A tryptophan near the C-terminus marked one end of the binding site on small ribosomal subunit protein uS7m from Xenopus laevis. From there the surface ran across a patch of prolines and isoleucines, bordered by charged helical residues.

Target sequence: SPQYLDPETDKQVYSRPLEELSEQERTERELKIVRPIKAAPSNVTSSVFSDPTISKFTNMMMKGGNKNLSRSIMNQTLEQIKRTQLEKYYKAPEEERASIECNPYTIFHQALHNCQPIIGLTSILRGGKSYQVPTPLKENRRRFLAMKWLITECRDNKHRRTLMYEKLSQALLDAYQMQGEVVKKKHELHKMAEANRAFAHFRWW

Starting minibinder, 68 residues: NIIKYLYLNLYFLLYKLEEKKITGTTSIETIKRLQREIEETIKKVKKGKISIKELRREVRRLEKEVEA

This is the structural model for those sequences.
Amino acid sequence: SPQYLDPETDKQVYSRPLEELSEQERTERELKIVRPIKAAPSNVTSSVFSDPTISKFTNMMMKGGNKNLSRSIMNQTLEQIKRTQLEKYYKAPEEERASIECNPYTIFHQALHNCQPIIGLTSILRGGKSYQVPTPLKENRRRFLAMKWLITECRDNKHRRTLMYEKLSQALLDAYQMQGEVVKKKHELHKMAEANRAFAHFRWW
Amino acid sequence: NIIKYLYLNLYFLLYKLEEKKITGTTSIETIKRLQREIEETIKKVKKGKISIKELRREVRRLEKEVEA
Repeated sequence: SPQYLDPETDKQVYSRPLEELSEQERTERELKIVRPIKAAPSNVTSSVFSDPTISKFTNMMMKGGNKNLSRSIMNQTLEQIKRTQLEKYYKAPEEERASIECNPYTIFHQALHNCQPIIGLTSILRGGKSYQVPTPLKENRRRFLAMKWLITECRDNKHRRTLMYEKLSQALLDAYQMQGEVVKKKHELHKMAEANRAFAHFRWW
Repeated sequence: NIIKYLYLNLYFLLYKLEEKKITGTTSIETIKRLQREIEETIKKVKKGKISIKELRREVRRLEKEVEA
């Protein structure tokens, strides 16, 4: 694995001109530009959870107000994703390495995007019958459904001995590759919406 | 309501483009261009900045390009 530098926590190092920095501060600043940086320790973790999407997802995972547990699960998930991708990166032939994404934030956001449905279904009662009518989904609803599906897939799984962060990291990696149960659920929803396209006018008659 | 029908059709076009992205039958550059154009049209509908005549014409054009 490449050696990781501690995260930058001193804002003054980056706000001051280079002439005012000590030789050690300048060297460390230049190394952090070039090399990957570990996730911040808990006393400086606000940068990880300042991402509103990660924060929303973490809050959705929370059970019983246990914020520390859900944050720990999220951190372990991102770290597991990074470890998995770095292992894949170093085992791959040199020419394939450029195509292997190792940044867990990039993977998380792309996986979440891949899970977002475009069209949903709504039940409409007409003539005494209930019809599943396709409806466009607003961006907030699309994101919410993707997050919900990822969380519930990991909680409802049949492998009870696997820890939550292991299940979630694998679900996110599968979704990143357009695979896995959540992406399959999205595709099945879209196919059902297409099959019911003829009923779309029931909502707007 | 023709506007709501055409609006839904724009979302079905986005779904069809995602299917083409998976199957690899259309270049990624073409897919990204059409996605941008569809999303721009969706924005115009939300803001009320497109007439029914213009929307129908634009949806028909996009349908032909997506099917191609």

All structures and effects on binding were computed by a predictive model, and none was measured. Below, residues numbered above 100 belong to the target and the rest to the binder.

Initially, the binder's first helix made the contacts. K4 lay against W204, residues Y7, L8, Y11, F12 and L14 covered the nonpolar patch, and N9, Y15 and E18 formed polar links to R197, E194 and K186, respectively. Each design was compared with its parent, the best design up to that point.

## Design 1: Y11F/E67Y

The first mutations evaluated were Y11→F/E67→Y, and the result was a tighter predicted binder than the starting design. F11 kept the tyrosine's contacts with I118, I119 and P136, suggesting that this nonpolar patch had no need of a hydroxyl. Y67, in the third helix, grazed R197, where the glutamate had made no steady contact. Both mutations were carried forward.

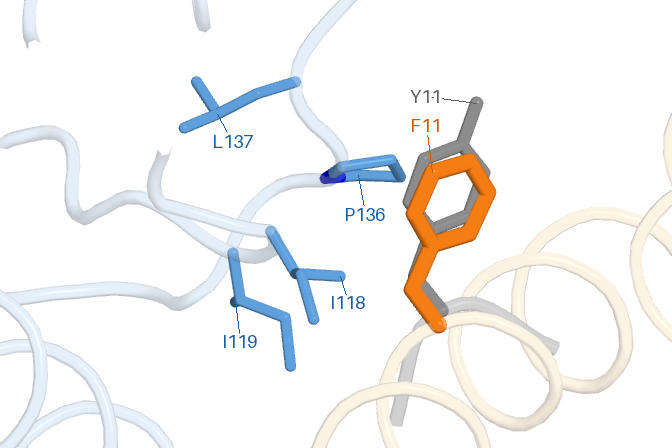
Y11→F beside I118, I119 and P136, with the old side chain gray, the new one orange and target residues blue. Here and below, any dashes link polar atoms that lie close in one sampled model; some don't hold up in repeat predictions, and the text doesn't count them.

## Design 2: K4F/F12W

Model output for K4→F/F12→W indicated greatly impaired binding. Residue 4 left W204 for P136 and R203, while W12 kept the phenylalanine's neighbours, I119, P134, A193, E194 and R197. Losing the W204 contact or crowding position 12 may have outweighed a new salt bridge between K16 and E194. The parent was retained.

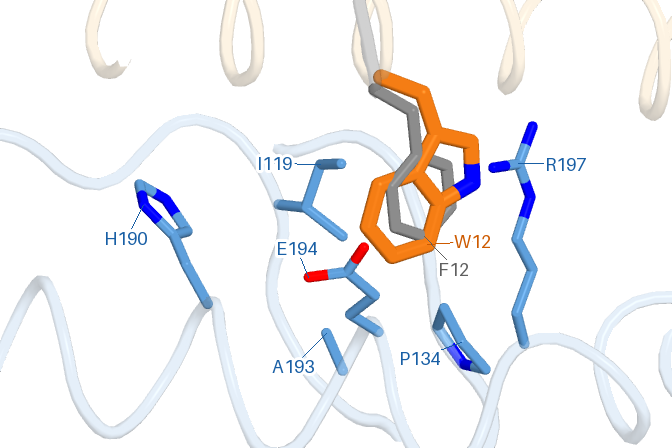
F12→W among target residues I119, P134, E194 and R197.

## Design 3: K4N/N9Q/F11Y/K21I

Per the model, K4→N/N9→Q/F11→Y/K21→I severely impaired recognition of the target, and the set was dropped. The first three positions kept their partners and residue 21 stayed off the interface, although Y5 lost contact with W204. Returning a hydroxyl to the nonpolar patch may have contributed, but the contacts did not explain so large a loss.

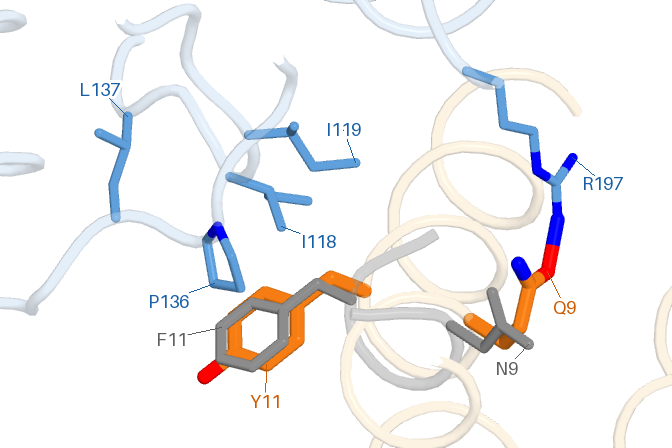
F11→Y and N9→Q with target residues I118, I119, P136 and R197.

## Design 4: L8W/Y15W/I22V/K32A

For L8→W/Y15→W/I22→V/K32→A, the prediction was much weaker binding than the parent's. In the parent, L8 rested on P134, T135 and P136, Y15 on H190 and E194, and I22 on M178. The mutant could not be placed reliably, so its contacts were unknown. Two tryptophans may have been too bulky for this face of the helix, and the parent stood.

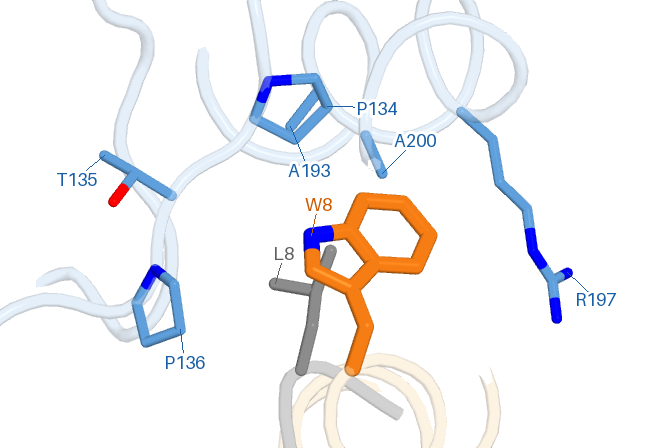
L8→W with target residues P134, T135 and P136.

## Design 5: N1G/Y15V

Next came N1→G/Y15→V, which gave a binder predicted to be tighter than the parent. Residue 1 only brushed W204 in either form. V15 gave up the tyrosine's hydrogen bond to E194 but kept H190 and gained I118 and I119, suggesting that a compact nonpolar group fitted better beside the isoleucines. This design became the parent.

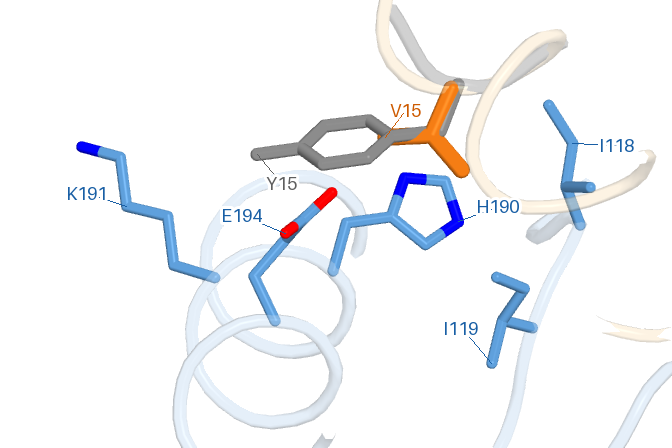
Y15→V near target residues I118, I119, H190 and E194.

## Design 6: K4G/F11I/V15T/K32R

The model's output for K4→G/F11→I/V15→T/K32→R was impaired binding. G4 scarcely reached W204, I11 lost P136, T15 lost I119, and R32 had no steady target partner. L8 and F12 also slipped from P134. Thinner packing along the helix was the likely cause, and none of the mutations was kept.

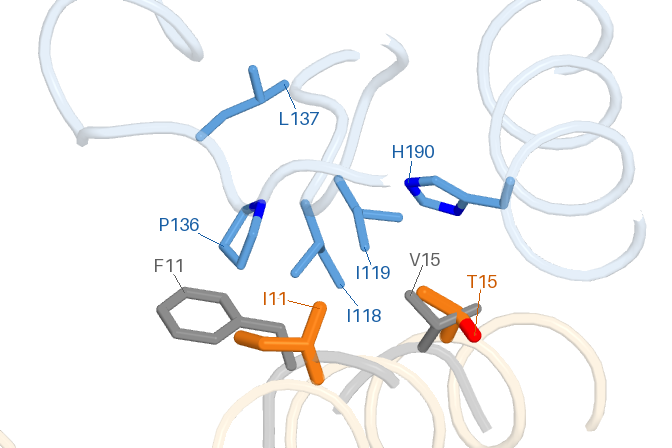
F11→I and V15→T with target residues I118, I119, P136 and H190.

## Design 7: F11L/L13A/T23E/R56E

According to the model, F11→L/L13→A/T23→E/R56→E enhanced recognition, and all four mutations were adopted. Only residue 11 touched the target, with leucine covering I118, I119 and P136 as phenylalanine had. Elsewhere, L8 traded T135 for I119, E18 reached M178 and H187, and I22 left M178. The smaller leucine may have let the helix settle differently, though its effect was not isolated.

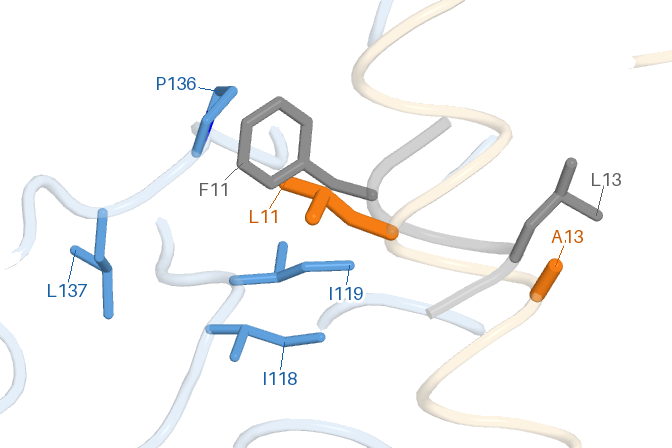
F11→L and L13→A with target residues I118, I119 and P136.

## Design 8: L8F/L11K/L14F/K16R

With L8→F/L11→K/L14→F/K16→R, computed binding was greatly weakened, and the parent remained. F8 added T135, A200 and W204 to the leucine's contacts, while positions 14 and 16 kept their partners. K11, however, lost P136 and put a charge beside I118 and I119, and E18 left M178 and H187. The cost of drawing that lysine out of water plausibly exceeded any gain from F8.

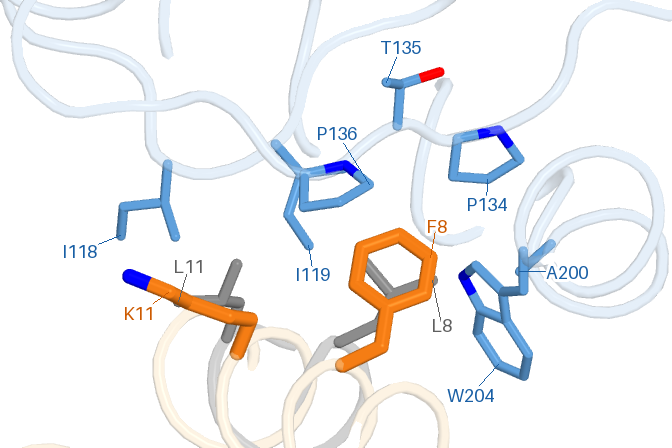
L8→F and L11→K with target residues I118, I119, P136 and W204.

## Design 9: N9E/V15Y

The pair under evaluation was N9→E/V15→Y, and the modelled binder was looser than the parent. E9 turned a hydrogen bond with R197 into a salt bridge, and K46 gained another with E139. Y15 retained only H190 of the valine's four partners, losing I118, I119 and E194. The added charge pairs apparently could not replace that packing, and the design was set aside.

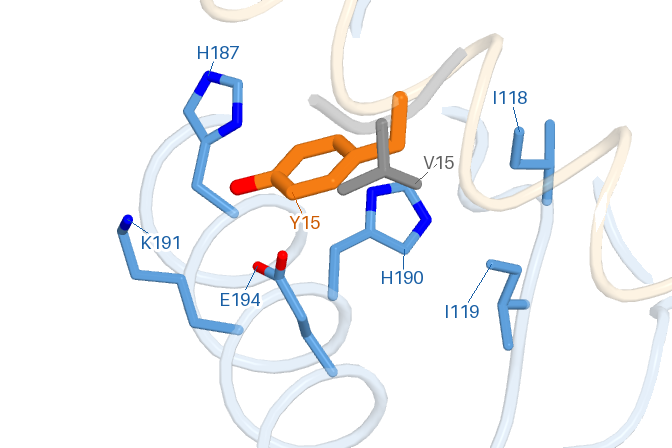
V15→Y near target residues I118, I119, H190 and E194.

## Design 10: G1L/V15N

Model output for G1→L/V15→N showed impaired binding, so neither mutation was kept. L1, like the glycine, only skimmed W204 and W205. N15 made a hydrogen bond to H190 but lost I118, I119 and E194. A polar amide seemed a poor substitute for valine against the isoleucines.

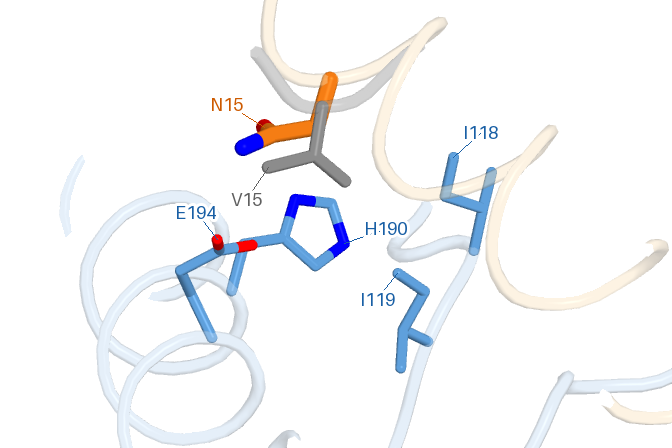
V15→N with target residues I118, I119, H190 and E194.

## Design 11: E19R/K53R

Per the model, E19→R/K53→R left recognition about the same. E19 had sat near the like charge of E194, and R19 formed a salt bridge with it, while residue 53 remained off the interface. The pairing brought no evident gain, perhaps because water screened these charges. The parent was unchanged.

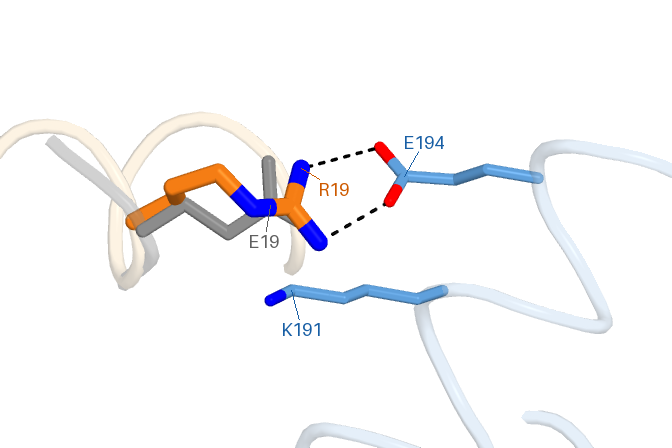
E19→R near target residues K191 and E194.

## Design 12: I2L/K4E/E40R/I52V

For I2→L/K4→E/E40→R/I52→V, the prediction was improved binding, and all four passed into the new parent. Only residue 4 contacted the target, lying against W204 before and after. Y7 gained a hydrogen bond to R142 and L8 regained T135, hinting at a small adjustment of the helix that could not be assigned to any one mutation.

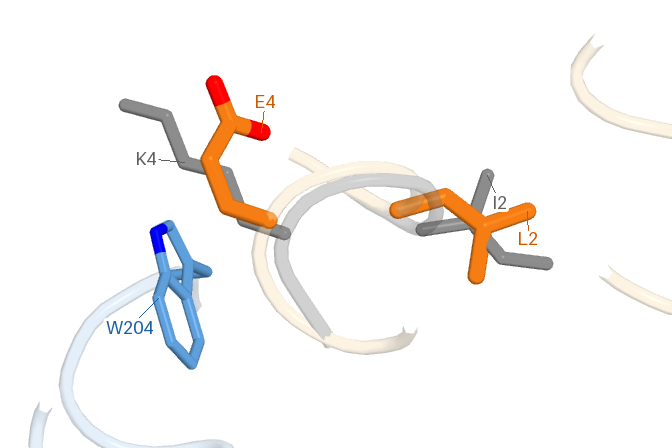
K4→E and I2→L with target residue W204.

## Design 13: Y5H/Y7R/N9S/Y67W

Evaluation of Y5→H/Y7→R/N9→S/Y67→W gave a looser predicted binder, which was discarded. Y5 had covered A200, H201 and W204, whereas H5 merely grazed W204. R7 lost both P136 and R142, possibly repelled by the latter. S9 preserved a hydrogen bond to R197, but W67 did not, and L8 lost much of its packing. The tyrosines' rings and hydroxyls probably both mattered.

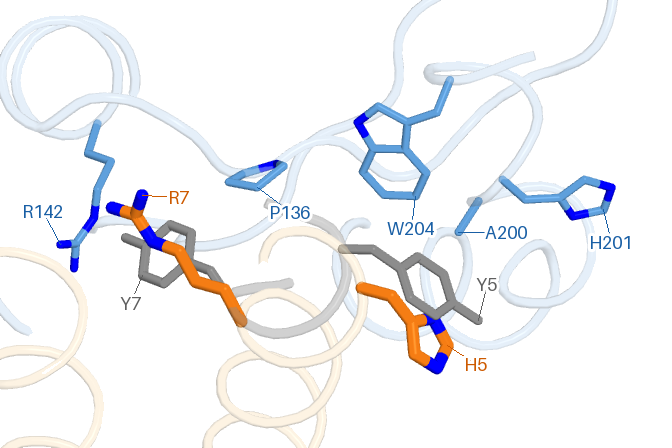
Y5→H and Y7→R with target residues P136, R142, H201 and W204.

## Design 14: V15L/I22Q

The model reported impaired binding for V15→L/I22→Q, and the parent was kept. L15 touched the same four residues as valine, but Q22 lost the isoleucine's contact with H187. E18 parted from K186 and H187, and Y7 from R142. Either the longer leucine displaced the helix or the polar glutamine may have loosened its end; the pair could not distinguish these possibilities.

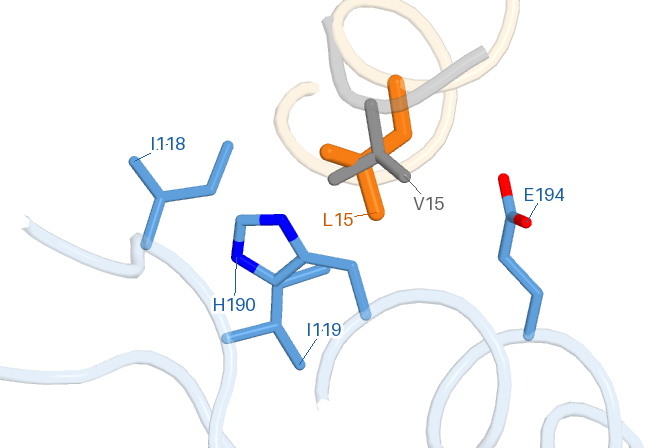
V15→L among target residues I118, I119, H190 and E194.

## Design 15: E4S/E19H

By the model's estimate, E4→S/E19→H impaired recognition, and neither mutation was adopted. S4 still lay against W204, H19 made no steady contact, and the hydrogen bond from Y7 to R142 disappeared, which may account for the decline. Once again, removing the like charge near E194 produced no net benefit.

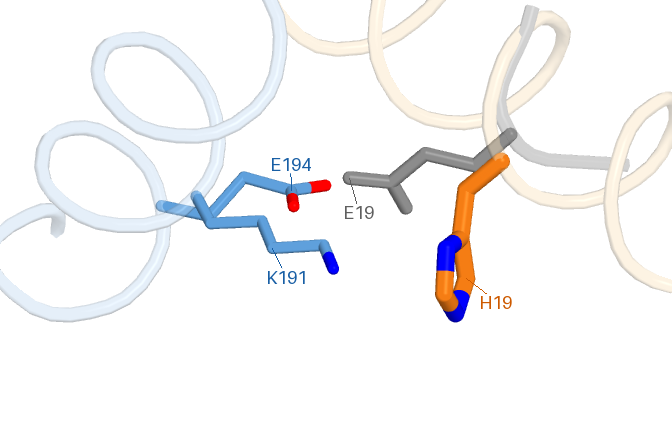
E19→H near target residues K191 and E194.

## What the target favored

Design 12 was the best overall, with far better predicted binding than the start and a confidently modelled interface. It carried N1→G/I2→L/K4→E/Y11→L/L13→A/Y15→V/T23→E/E40→R/I52→V/R56→E/E67→Y.

Final sequence: GLIEYLYLNLLFALVKLEEKKIEGTTSIETIKRLQREIERTIKKVKKGKISVKELEREVRRLEKEVYA

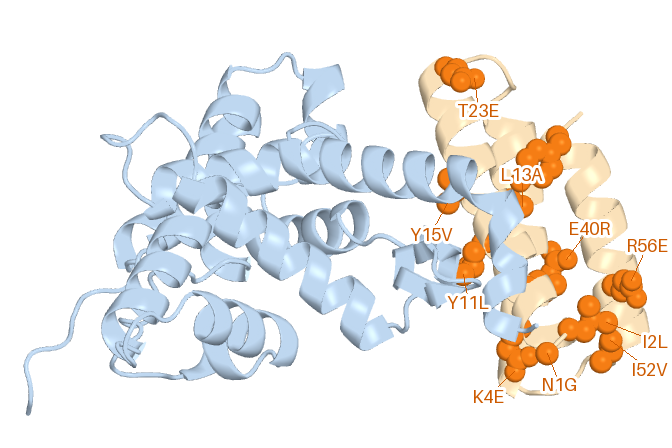
The final complex, with the target pale blue, the binder pale orange and side chains that differ from the start as orange spheres.

The predictions favored a continuous nonpolar stripe, formed by L8, L11, F12, L14 and V15, over the target's I118, I119, P134 and P136. Leucine at 11 and valine at 15 featured in the best designs. Around this core, Y5 covered A200, H201 and W204, E4 also leaned on W204, Y7 spanned P136 and R142, and I22 met H187. Polar groups served the basic rim, with E18 paired to K186, and N9, E63 and Y67 gathered around R197.

Because mutations always came in groups, preferences at single positions remained inferences. The predictions argued against tryptophan at 8, 12 or 15, a charge or hydroxyl at 11, polar or larger residues at 15, and joint removal of the flanking tyrosines. They favored keeping the nonpolar fit intact over adding salt bridges or hydrogen bonds at its expense.